Designing a minibinder against a 4-vinyl reductase domain protein

The target is a 4-vinyl reductase (4VR) domain-containing protein from Myxococcota.

Target sequence: MATGAAEVGKVKGSAVTSRVRYIREHADEAVYQSIKEQLAPAHRALLDTGILPHAWVPFELFVDLNVNADAVLGTGDLSLCREMGRFGATVTLPTLYRIFLRLGSVGFILRKASRLWSVHYDSGALEVEMGDHRARLTIRDLDTPHPAHCLSVTGWAEGAGSLTGAKMDRAEETRCRTRGDPACQIEVAWRD

Starting binder: NHKELIEIIKDLLDALRKMKYAGKGNKDKSKALSKLLATLDKEYDKLSKDDDDDDDDVADEIREKIRKKFDKFLDQHNDKNE

Modelled complex:
Amino acid sequence: MATGAAEVGKVKGSAVTSRVRYIREHADEAVYQSIKEQLAPAHRALLDTGILPHAWVPFELFVDLNVNADAVLGTGDLSLCREMGRFGATVTLPTLYRIFLRLGSVGFILRKASRLWSVHYDSGALEVEMGDHRARLTIRDLDTPHPAHCLSVTGWAEGAGSLTGAKMDRAEETRCRTRGDPACQIEVAWRD
Amino acid sequence: NHKELIEIIKDLLDALRKMKYAGKGNKDKSKALSKLLATLDKEYDKLSKDDDDDDDDVADEIREKIRKKFDKFLDQHNDKNE
């Protein structure tokens, strides 16, 4: 039986480089090297070769990096993955989007999240259901879901919303495929 | 509010001019950028003139107009490799 992790999905290199940047900015080079020592040898080799932000890299590298960053720099409960996702929103959006968010609302950036999904992932889809100052994000058909990634997406939604100047009252994963639910769902709510 | 919107429009004009200059090889994108720049210039002039009221309704209308035009532009010209 093959696992989906071995054959699956790629993520945009900027997702990985933003996490490396987070580690270096919130700790130092020695901590980053310590984290790299915990990665699978193939993943460490990819980091050593250098990751181009616009290239496609294995999704499992992203997971491995997030899990081990949390273990070494965080508290071991994957909560750092959410913080790194929040940081990722602030550094991976193109300049025009960042300026545009100053005009916009949280609902606007979240509606764009569906289109941004295909920029960052080669599988799955992100569906957004909008309500009044709230939204539900549903991740569908991702080959190999992982709690570290789920928390990272949750953090991203919080970070992207915050860039509009809104107060993000809620950003919480309420359903998760890794717990047996049929889809991963994230609930967000905000005040302008 | 009024001054905040003026600053945002100035930043957008600067970013779009740089994007147009850098991407002059894409005629459809360049034409779309020119139209967006023209809209922003017009709304900037409107906000900068001596209407002088801090009328939130006028600023809100301009903000929404710009937001809609940007939304359409981004949907049509999303570059996955940028």
């Amino acid at each position: 039986m093959a696992t989906g992790a071995a054959e699956v999905g790629k993520v945009k290199g900027s997702a990985v480089t933003s996490r490396v940047r987070y580690i270096r900015e919130h700790a130092d080079e020695a901590v980053y090297q310590s984290i790299k020592e915990q990665l699978a040898p193939a993943h460490r080799a990819l980091l050593d070769t250098g990751i181009l932000p616009h290239a496609w890299v294995p999704f499992e590298l992203f997971v491995d990096l997030n899990v081990n960053a949390d273990a070494v720099l965080g508290t071991g409960d994957l909560s750092l993955c959410r913080e790194m996702g929040r940081f990722g929103a602030t550094v991976t959006l193109p300049t025009l989007y960042r300026i545009f968010l100053r005009l916009g609302s949280v609902g606007f950036i979240l509606r764009k999240a569906s289109r941004l999904w295909s920029v960052h992932y080669d599988s799955g889809a992100l569906e957004v259901e909008m309500g009044d100052h709230r939204a539900r994000l549903t991740i569908r058909d991702l080959d190999t879901p992982h709690p570290a990634h789920c928390l990272s997406v949750t953090g991203w939604a919080e970070g992207a919303g915050s860039l509009t100047g809104a107060k993000m009252d809620r950003a919480e994963e309420t359903r998760c495929r890794t717990r047996g639910d049929p889809a991963c769902q994230i609930e967000v709510a905000w005040r302008d | 509010n009024h001054k905040e919107l003026i600053e945002i429009i100035k930043d957008l004009l600067d970013a779009l001019r740089k994007m147009k200059y850098a991407g002059k090889g894409n005629k459809d994108k360049s034409k779309a950028l020119s139209k967006l720049l023209a809209t922003l210039d017009k709304e900037y002039d409107k906000l900068s003139k001596d209407d002088d009221d801090d009328d939130d309704d006028v600023a809100d209308e301009i903000r929404e107009k710009i937001r809609k035009k940007f939304d359409k532009f981004l949907d049509q010209h999303n570059d996955k490799n940028e």

All complexes here are computer models, and all outcomes are predictions rather than measurements.

1. What do L12V and F70T do to the starting binder, our first reference? Its Leu12, in helix 1, touches target Ile99 and Leu103; its Phe70, in helix 3, touches target Leu96 and Phe100. Prediction: The design ranks far lower, with no reliable placement on the target. Shrinking both side chains may remove too much hydrophobic surface.

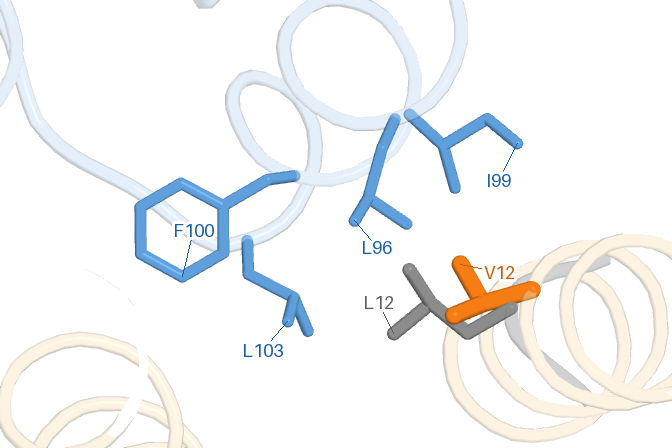
L12V overlaid on the reference pose near target Leu96, Ile99, Phe100 and Leu103, with the old side chain gray, the new orange and the target's residues blue. Dashes in these pictures mark polar contacts in a single prediction; only those that persist from model to model count as bonds in the text.

2. How do D11G and D75E fare? Binder Asp11 touches target Ile99 and pairs with Arg102, while binder Asp75, in helix 3, forms salt bridges with target Lys112 and Arg115. Prediction: This design comes out behind. Gly11 only grazes the target, and Glu75 holds no steady contact despite keeping its charge. Lost salt bridges or glycine's tendency to loosen helices could be responsible.

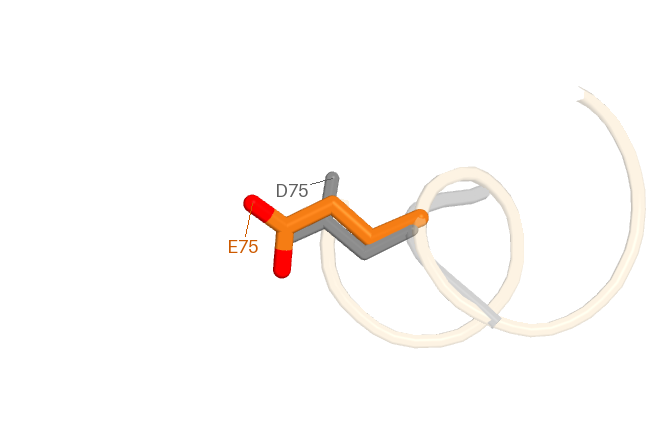
D75E, with the old binder overlaid on the new pose and no target residue close enough to draw.

3. Does N78S matter? Asn78, in the binder's terminal loop, only brushes target Tyr97 and Arg115. Prediction: The ranking is about level, and the reference stays. Serine, also small and polar, makes the same faint contacts.

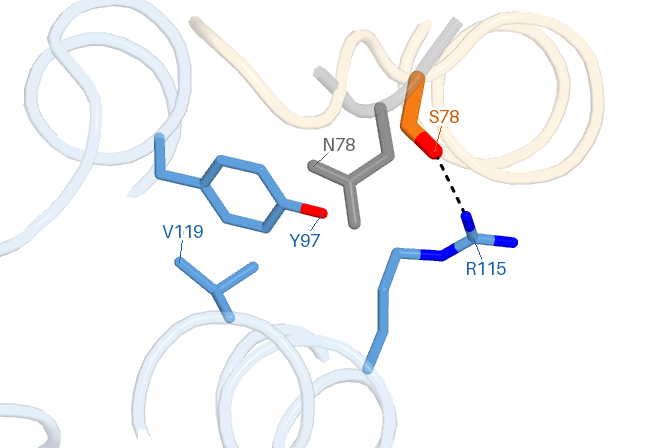
N78S beside target Tyr97, Arg115 and Val119.

4. What follows from I9S, S34N and F70T? Binder Ile9 (helix 1) and Ser34 (helix 2) have no steady target contact; Phe70 lies against target Leu96 and Phe100. Prediction: A large predicted loss, without a dependable pose. Serine at position 9 might weaken the binder's own fold, but the three effects cannot be separated.

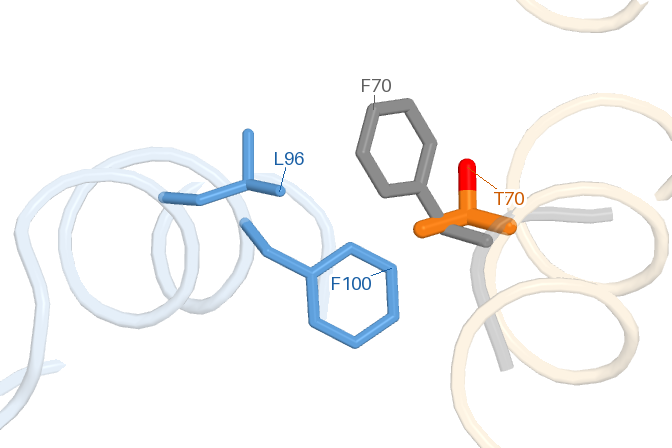
F70T overlaid on the reference pose near target Leu96 and Phe100.

5. What about I8A with M19L, both in helix 1? Binder Ile8 rests on target Arg102 and Leu103, and Met19 on target Leu96. Prediction: Predicted binding is weaker, and the pose is uncertain. Alanine may be too short to cover the surface that isoleucine did, though neither edit is tested alone here.

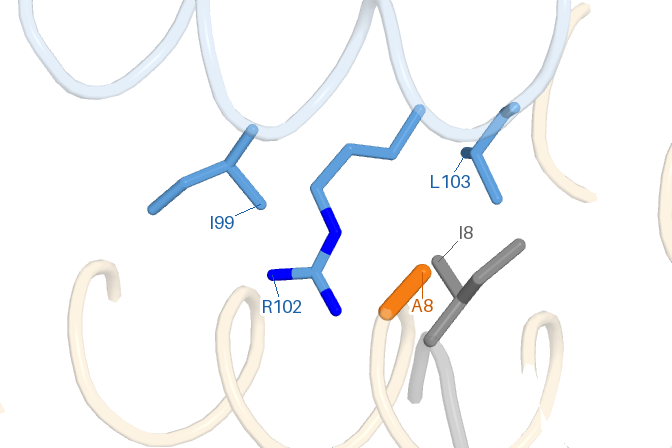
I8A beside target Ile99, Arg102 and Leu103.

6. How does the binder respond to D11K, F70T and K80A? Its Asp11 contacts target Ile99 and Arg102, its Phe70 meets target Leu96 and Phe100, and its loop residue Lys80 skims target Ser118 and Val119. Prediction: The design ranks higher and becomes the reference, with all three edits. Lys11 still touches target Ile99 but sits near the like-charged Arg102, Thr70 keeps target Phe100, and Ala80 brushes target Tyr97. These contacts hardly explain a gain. Changes elsewhere may: binder Glu4 now pairs with target Arg102, Arg67 lies against target Leu103 as Ile66 loosens its hold there, and Asp71 reaches target Phe100.

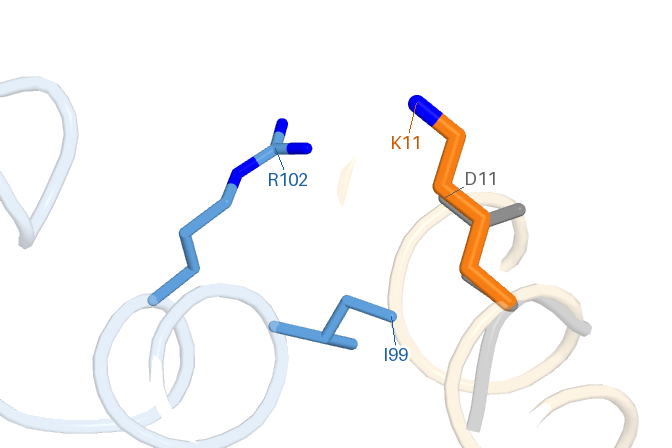
D11K near target Ile99 and Arg102, with the old binder overlaid on the new pose.

7. Where do L12Y and I66P lead? Binder Leu12 now rests on target Ile99, and Ile66, in helix 3, just reaches target Leu103. Prediction: The design falls far behind, and no trustworthy pose emerges. Proline probably disrupts the helix, and tyrosine may crowd the interface.

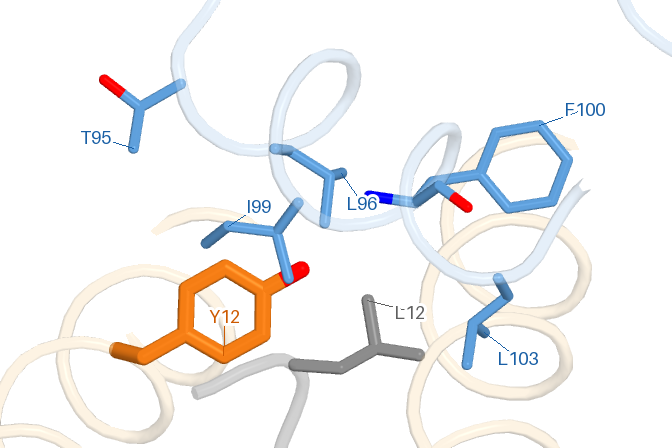
L12Y overlaid on the reference pose near target Leu96, Ile99, Phe100 and Leu103.

8. What happens with E4R, R63Q and R67M? Binder Glu4 pairs with target Arg102. In helix 3, Arg63 hydrogen-bonds to that residue's backbone and touches target Leu103, while Arg67 lies on target Phe100, Leu103 and Phe108. Prediction: Little changes, and the edits are not kept. Arg4 faces a like charge, but Gln63 bonds to the backbone of target Leu103, and Met67 contacts target Leu103, Gly104 and Phe108. These contacts may offset the lost salt bridge.

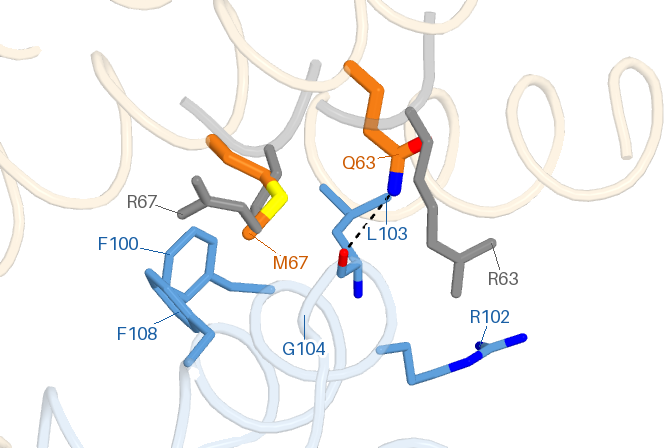
R67M and R63Q beside target Phe100, Arg102, Leu103, Gly104 and Phe108.

9. How do D71E and A80V compare with the reference? Binder Asp71, in helix 3, touches target Phe100 and Phe108 and pairs with Lys112; Ala80 grazes target Tyr97. Prediction: A predicted gain, making this the reference. Glu71 keeps both aromatic contacts and moves its salt bridge to target Arg111, while Val80 settles against target Tyr97, Arg115 and Leu116. Binder Glu7 also pairs with target Arg102. Glutamate's reach and valine's larger nonpolar surface may both contribute.

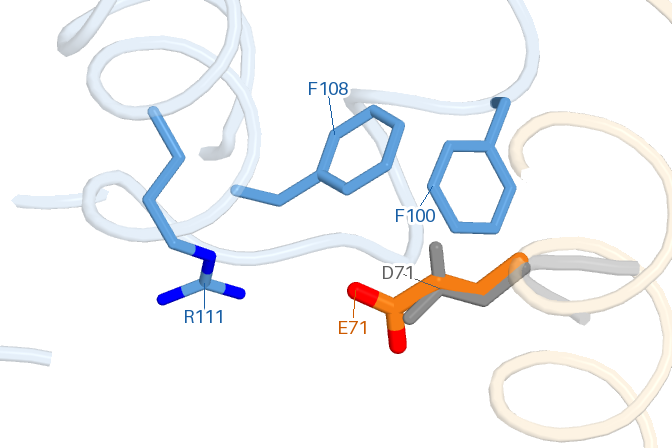
D71E near target Phe100, Phe108 and Arg111, with the old binder overlaid on the new pose.

10. What do L5Y and M19F bring to helix 1? Binder Leu5 lightly touches target Leu103, as Met19 does target Leu96. Prediction: Predicted binding is much weaker. Tyr5 sits more fully on its partner and Phe19 stays marginal, while binder Glu7 and Glu71 lose their salt bridges. The bulky rings may disturb how the helices sit.

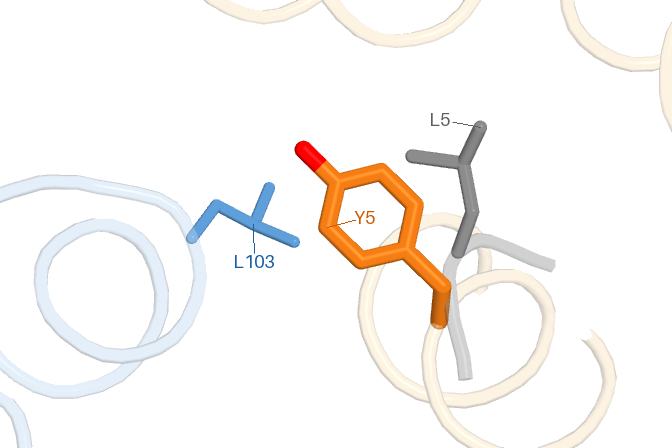
L5Y near target Leu103, with the old binder overlaid on the new pose.

11. What comes of pairing E4R with L12Y? Binder Glu4 forms a salt bridge with target Arg102, and Leu12 presses against target Ile99 and Phe100. Prediction: The pair ranks far lower. Tyr12 adds target Leu96, but Arg4 has no steady contact, and the bridges from binder Glu7 and Glu71 disappear. Since design 8 tolerates E4R among other edits, tyrosine's bulk is the likelier cause.

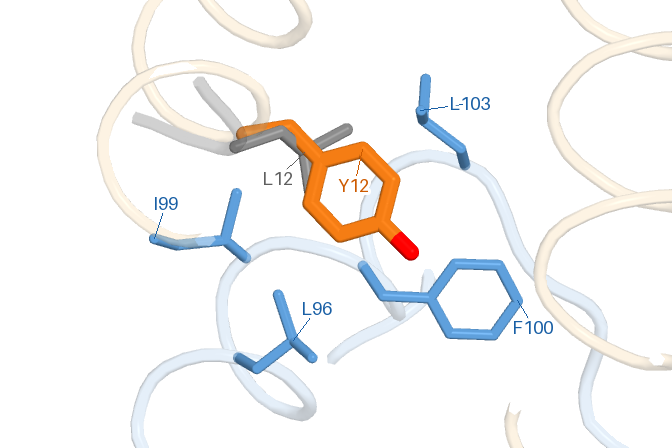
L12Y beside target Leu96, Ile99, Phe100 and Leu103.

12. What does M19L do alone? Binder Met19 has only glancing contact with target Leu96. Prediction: It is roughly a tie, so the reference stays. Leu19 is equally peripheral. This points toward I8A as the problem in design 5, although the surrounding sequence differs.

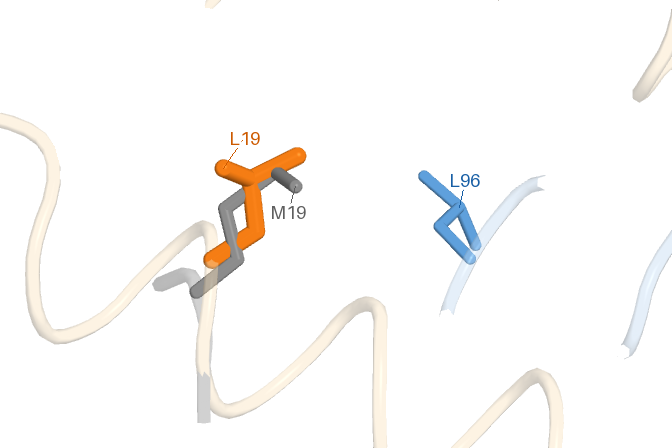
M19L beside target Leu96.

13. How do E71D and L74M affect helix 3? Binder Glu71 contacts target Phe100, Phe108 and Arg111, and Leu74 nestles among target Leu96, Tyr97, Phe100 and Phe108. Prediction: The predicted loss is large. Asp71 pairs with target Lys112 instead of Arg111, and neither new residue holds target Phe108. Uncovering that ring plausibly matters, as may the lost contact between binder Val80 and target Tyr97.

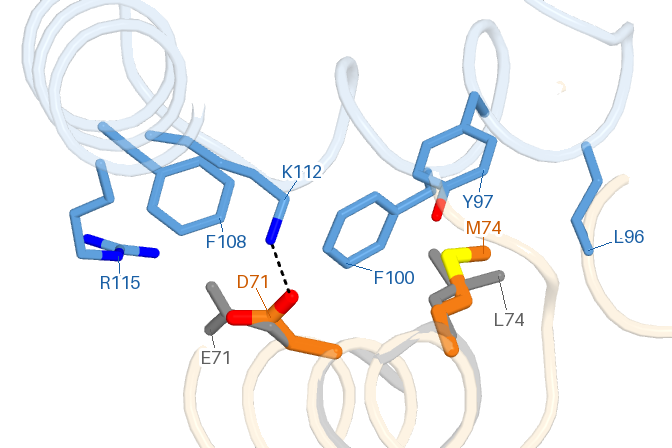
L74M and E71D near target Leu96, Tyr97, Phe100, Phe108 and Lys112, with the old binder overlaid on the new pose.

14. What is the effect of N81Q? Asn81, in the binder's terminal loop, rests on target Val119. Prediction: The design ranks about the same and is not kept. Gln81 only skims that valine, suggesting the contact contributes little.

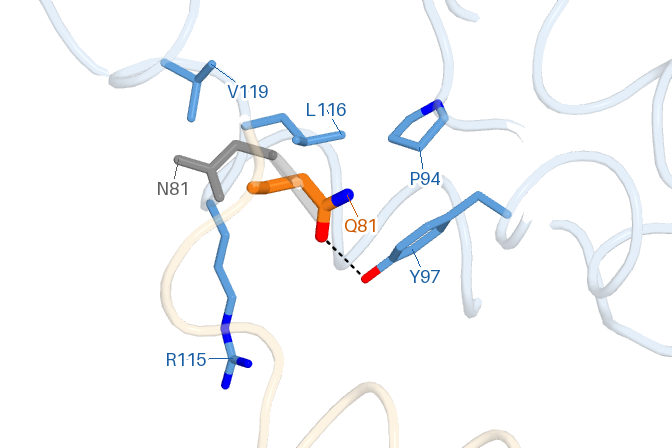
N81Q beside target Tyr97, Arg115, Leu116 and Val119.

15. How do R63E and D75F turn out? Binder Arg63 bonds to the backbone of target Arg102 and touches Leu103, while Asp75 pairs with target Lys112. Prediction: They come out far behind, with no reliable pose. Glutamate cannot donate arginine's hydrogen bond and phenylalanine cannot form a salt bridge, so either edit could remove an anchor.

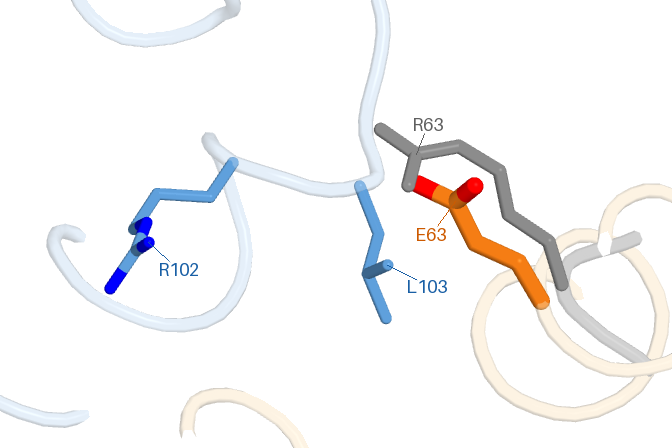
R63E overlaid on the reference pose near target Arg102 and Leu103.

16. And L12V with R63Y? Binder Leu12 contacts target Ile99 and Phe100, and Arg63 contacts target Arg102 and Leu103. Prediction: Predicted binding is far weaker, and the binder's placement is unresolved. Both designs containing L12V fare badly, hinting that valine is too short or suits the helix poorly, but the rigid Tyr63 could share the blame.

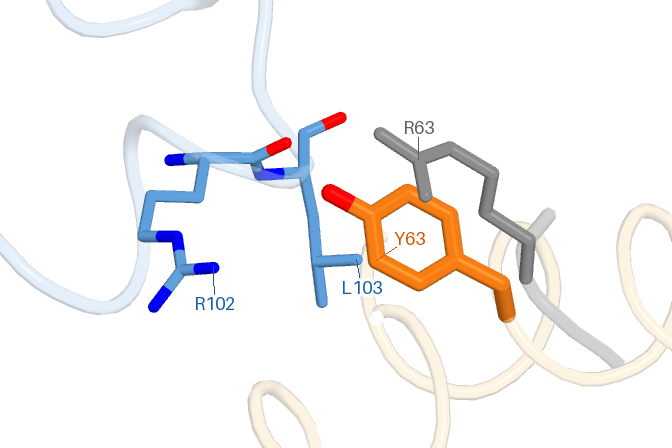
R63Y overlaid on the reference pose near target Arg102 and Leu103.

17. What does L74Y change? Binder Leu74 sits among target Leu96, Tyr97, Phe100 and Phe108. Prediction: This single edit ranks far lower. Tyr74 hydrogen-bonds to the backbone of target Tyr97 but loses Phe108. The pose shifts, the bridges from binder Glu7 and Glu71 break, and Val80 comes away from target Tyr97. The larger, polar-tipped ring seems to fit only by displacing the binder.

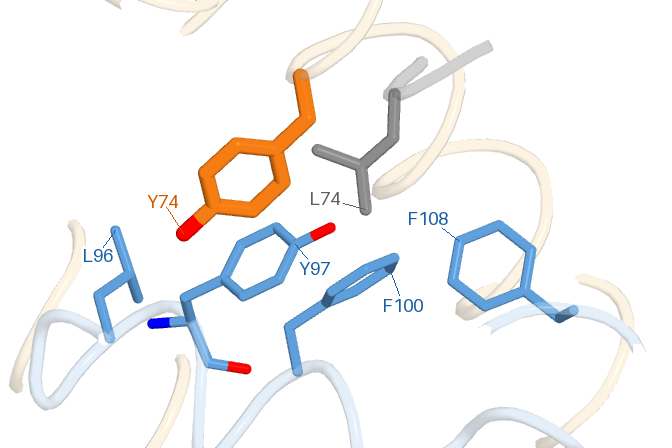
L74Y beside target Leu96, Tyr97, Phe100 and Phe108.

18. How does N81L fare? The binder's Asn81 lies against target Val119. Prediction: It comes out ahead and becomes the reference. Leu81 tucks against target Tyr97, Lys112, Arg115 and Leu116, probably burying nonpolar surface, including the stems of the charged side chains. Binder Asn78 gains a hydrogen bond to target Lys112, and Glu82 a salt bridge to target Arg115. Together these apparently outweigh losses that include the bridge from Glu71 to target Arg111.

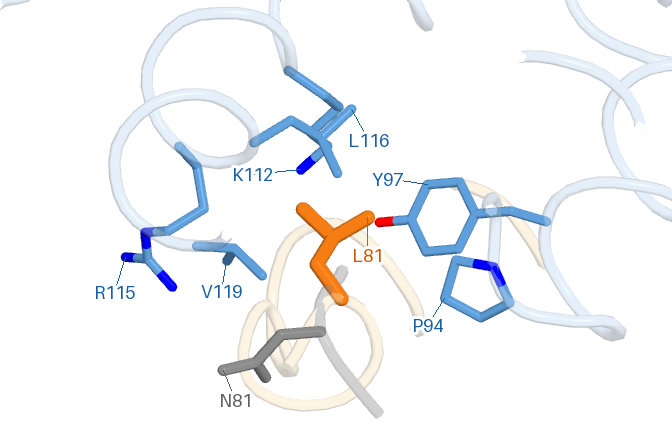
N81L beside target Tyr97, Lys112, Arg115, Leu116 and Val119.

Design 18 is the best overall, carrying D11K, F70T, D71E, K80V (by way of alanine) and N81L. It ranks far higher than the start, and its interface is modelled with confidence.

Final binder: NHKELIEIIKKLLDALRKMKYAGKGNKDKSKALSKLLATLDKEYDKLSKDDDDDDDDVADEIREKIRKKTEKFLDQHNDVLE

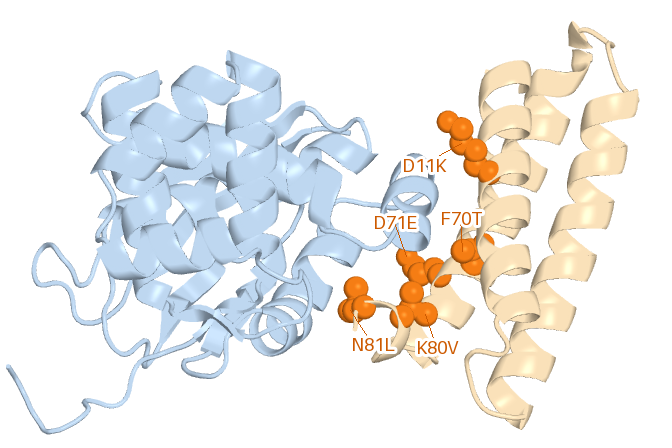
The final complex, with the target pale blue, the binder pale orange and side chains that differ from the start as orange spheres.

What does this target want? The predictions favor medium-sized aliphatic side chains over its hydrophobic patch of Leu96, Tyr97, Ile99, Phe100, Leu103 and Phe108. The binder supplies Ile8, Leu12 and Leu16 from helix 1, Leu74 from helix 3, and Val80 and Leu81 from the loop. Single edits give the clearest evidence: leucine is favored over tyrosine at 74 and over an amide at 81.

Around that patch, the favored designs meet the target's positive charges with acids: Glu4 and Glu7 for target Arg102, Asp75 for target Lys112, and Glu82 for target Arg115. They also keep a flexible hydrogen-bond donor at binder position 63 and a glutamate at 71 that lies across the target's two phenylalanines. Binder positions 19 and 78 tolerate conservative edits, while Thr70 appears in both gains and losses and must be judged in context.

The predictions argue against aromatic rings at binder positions 12 and 74, smaller side chains at 8 and 12, replacing Asp75, and glycine or proline within the helices. Except at position 74, these cautions rest on combined edits and are less certain.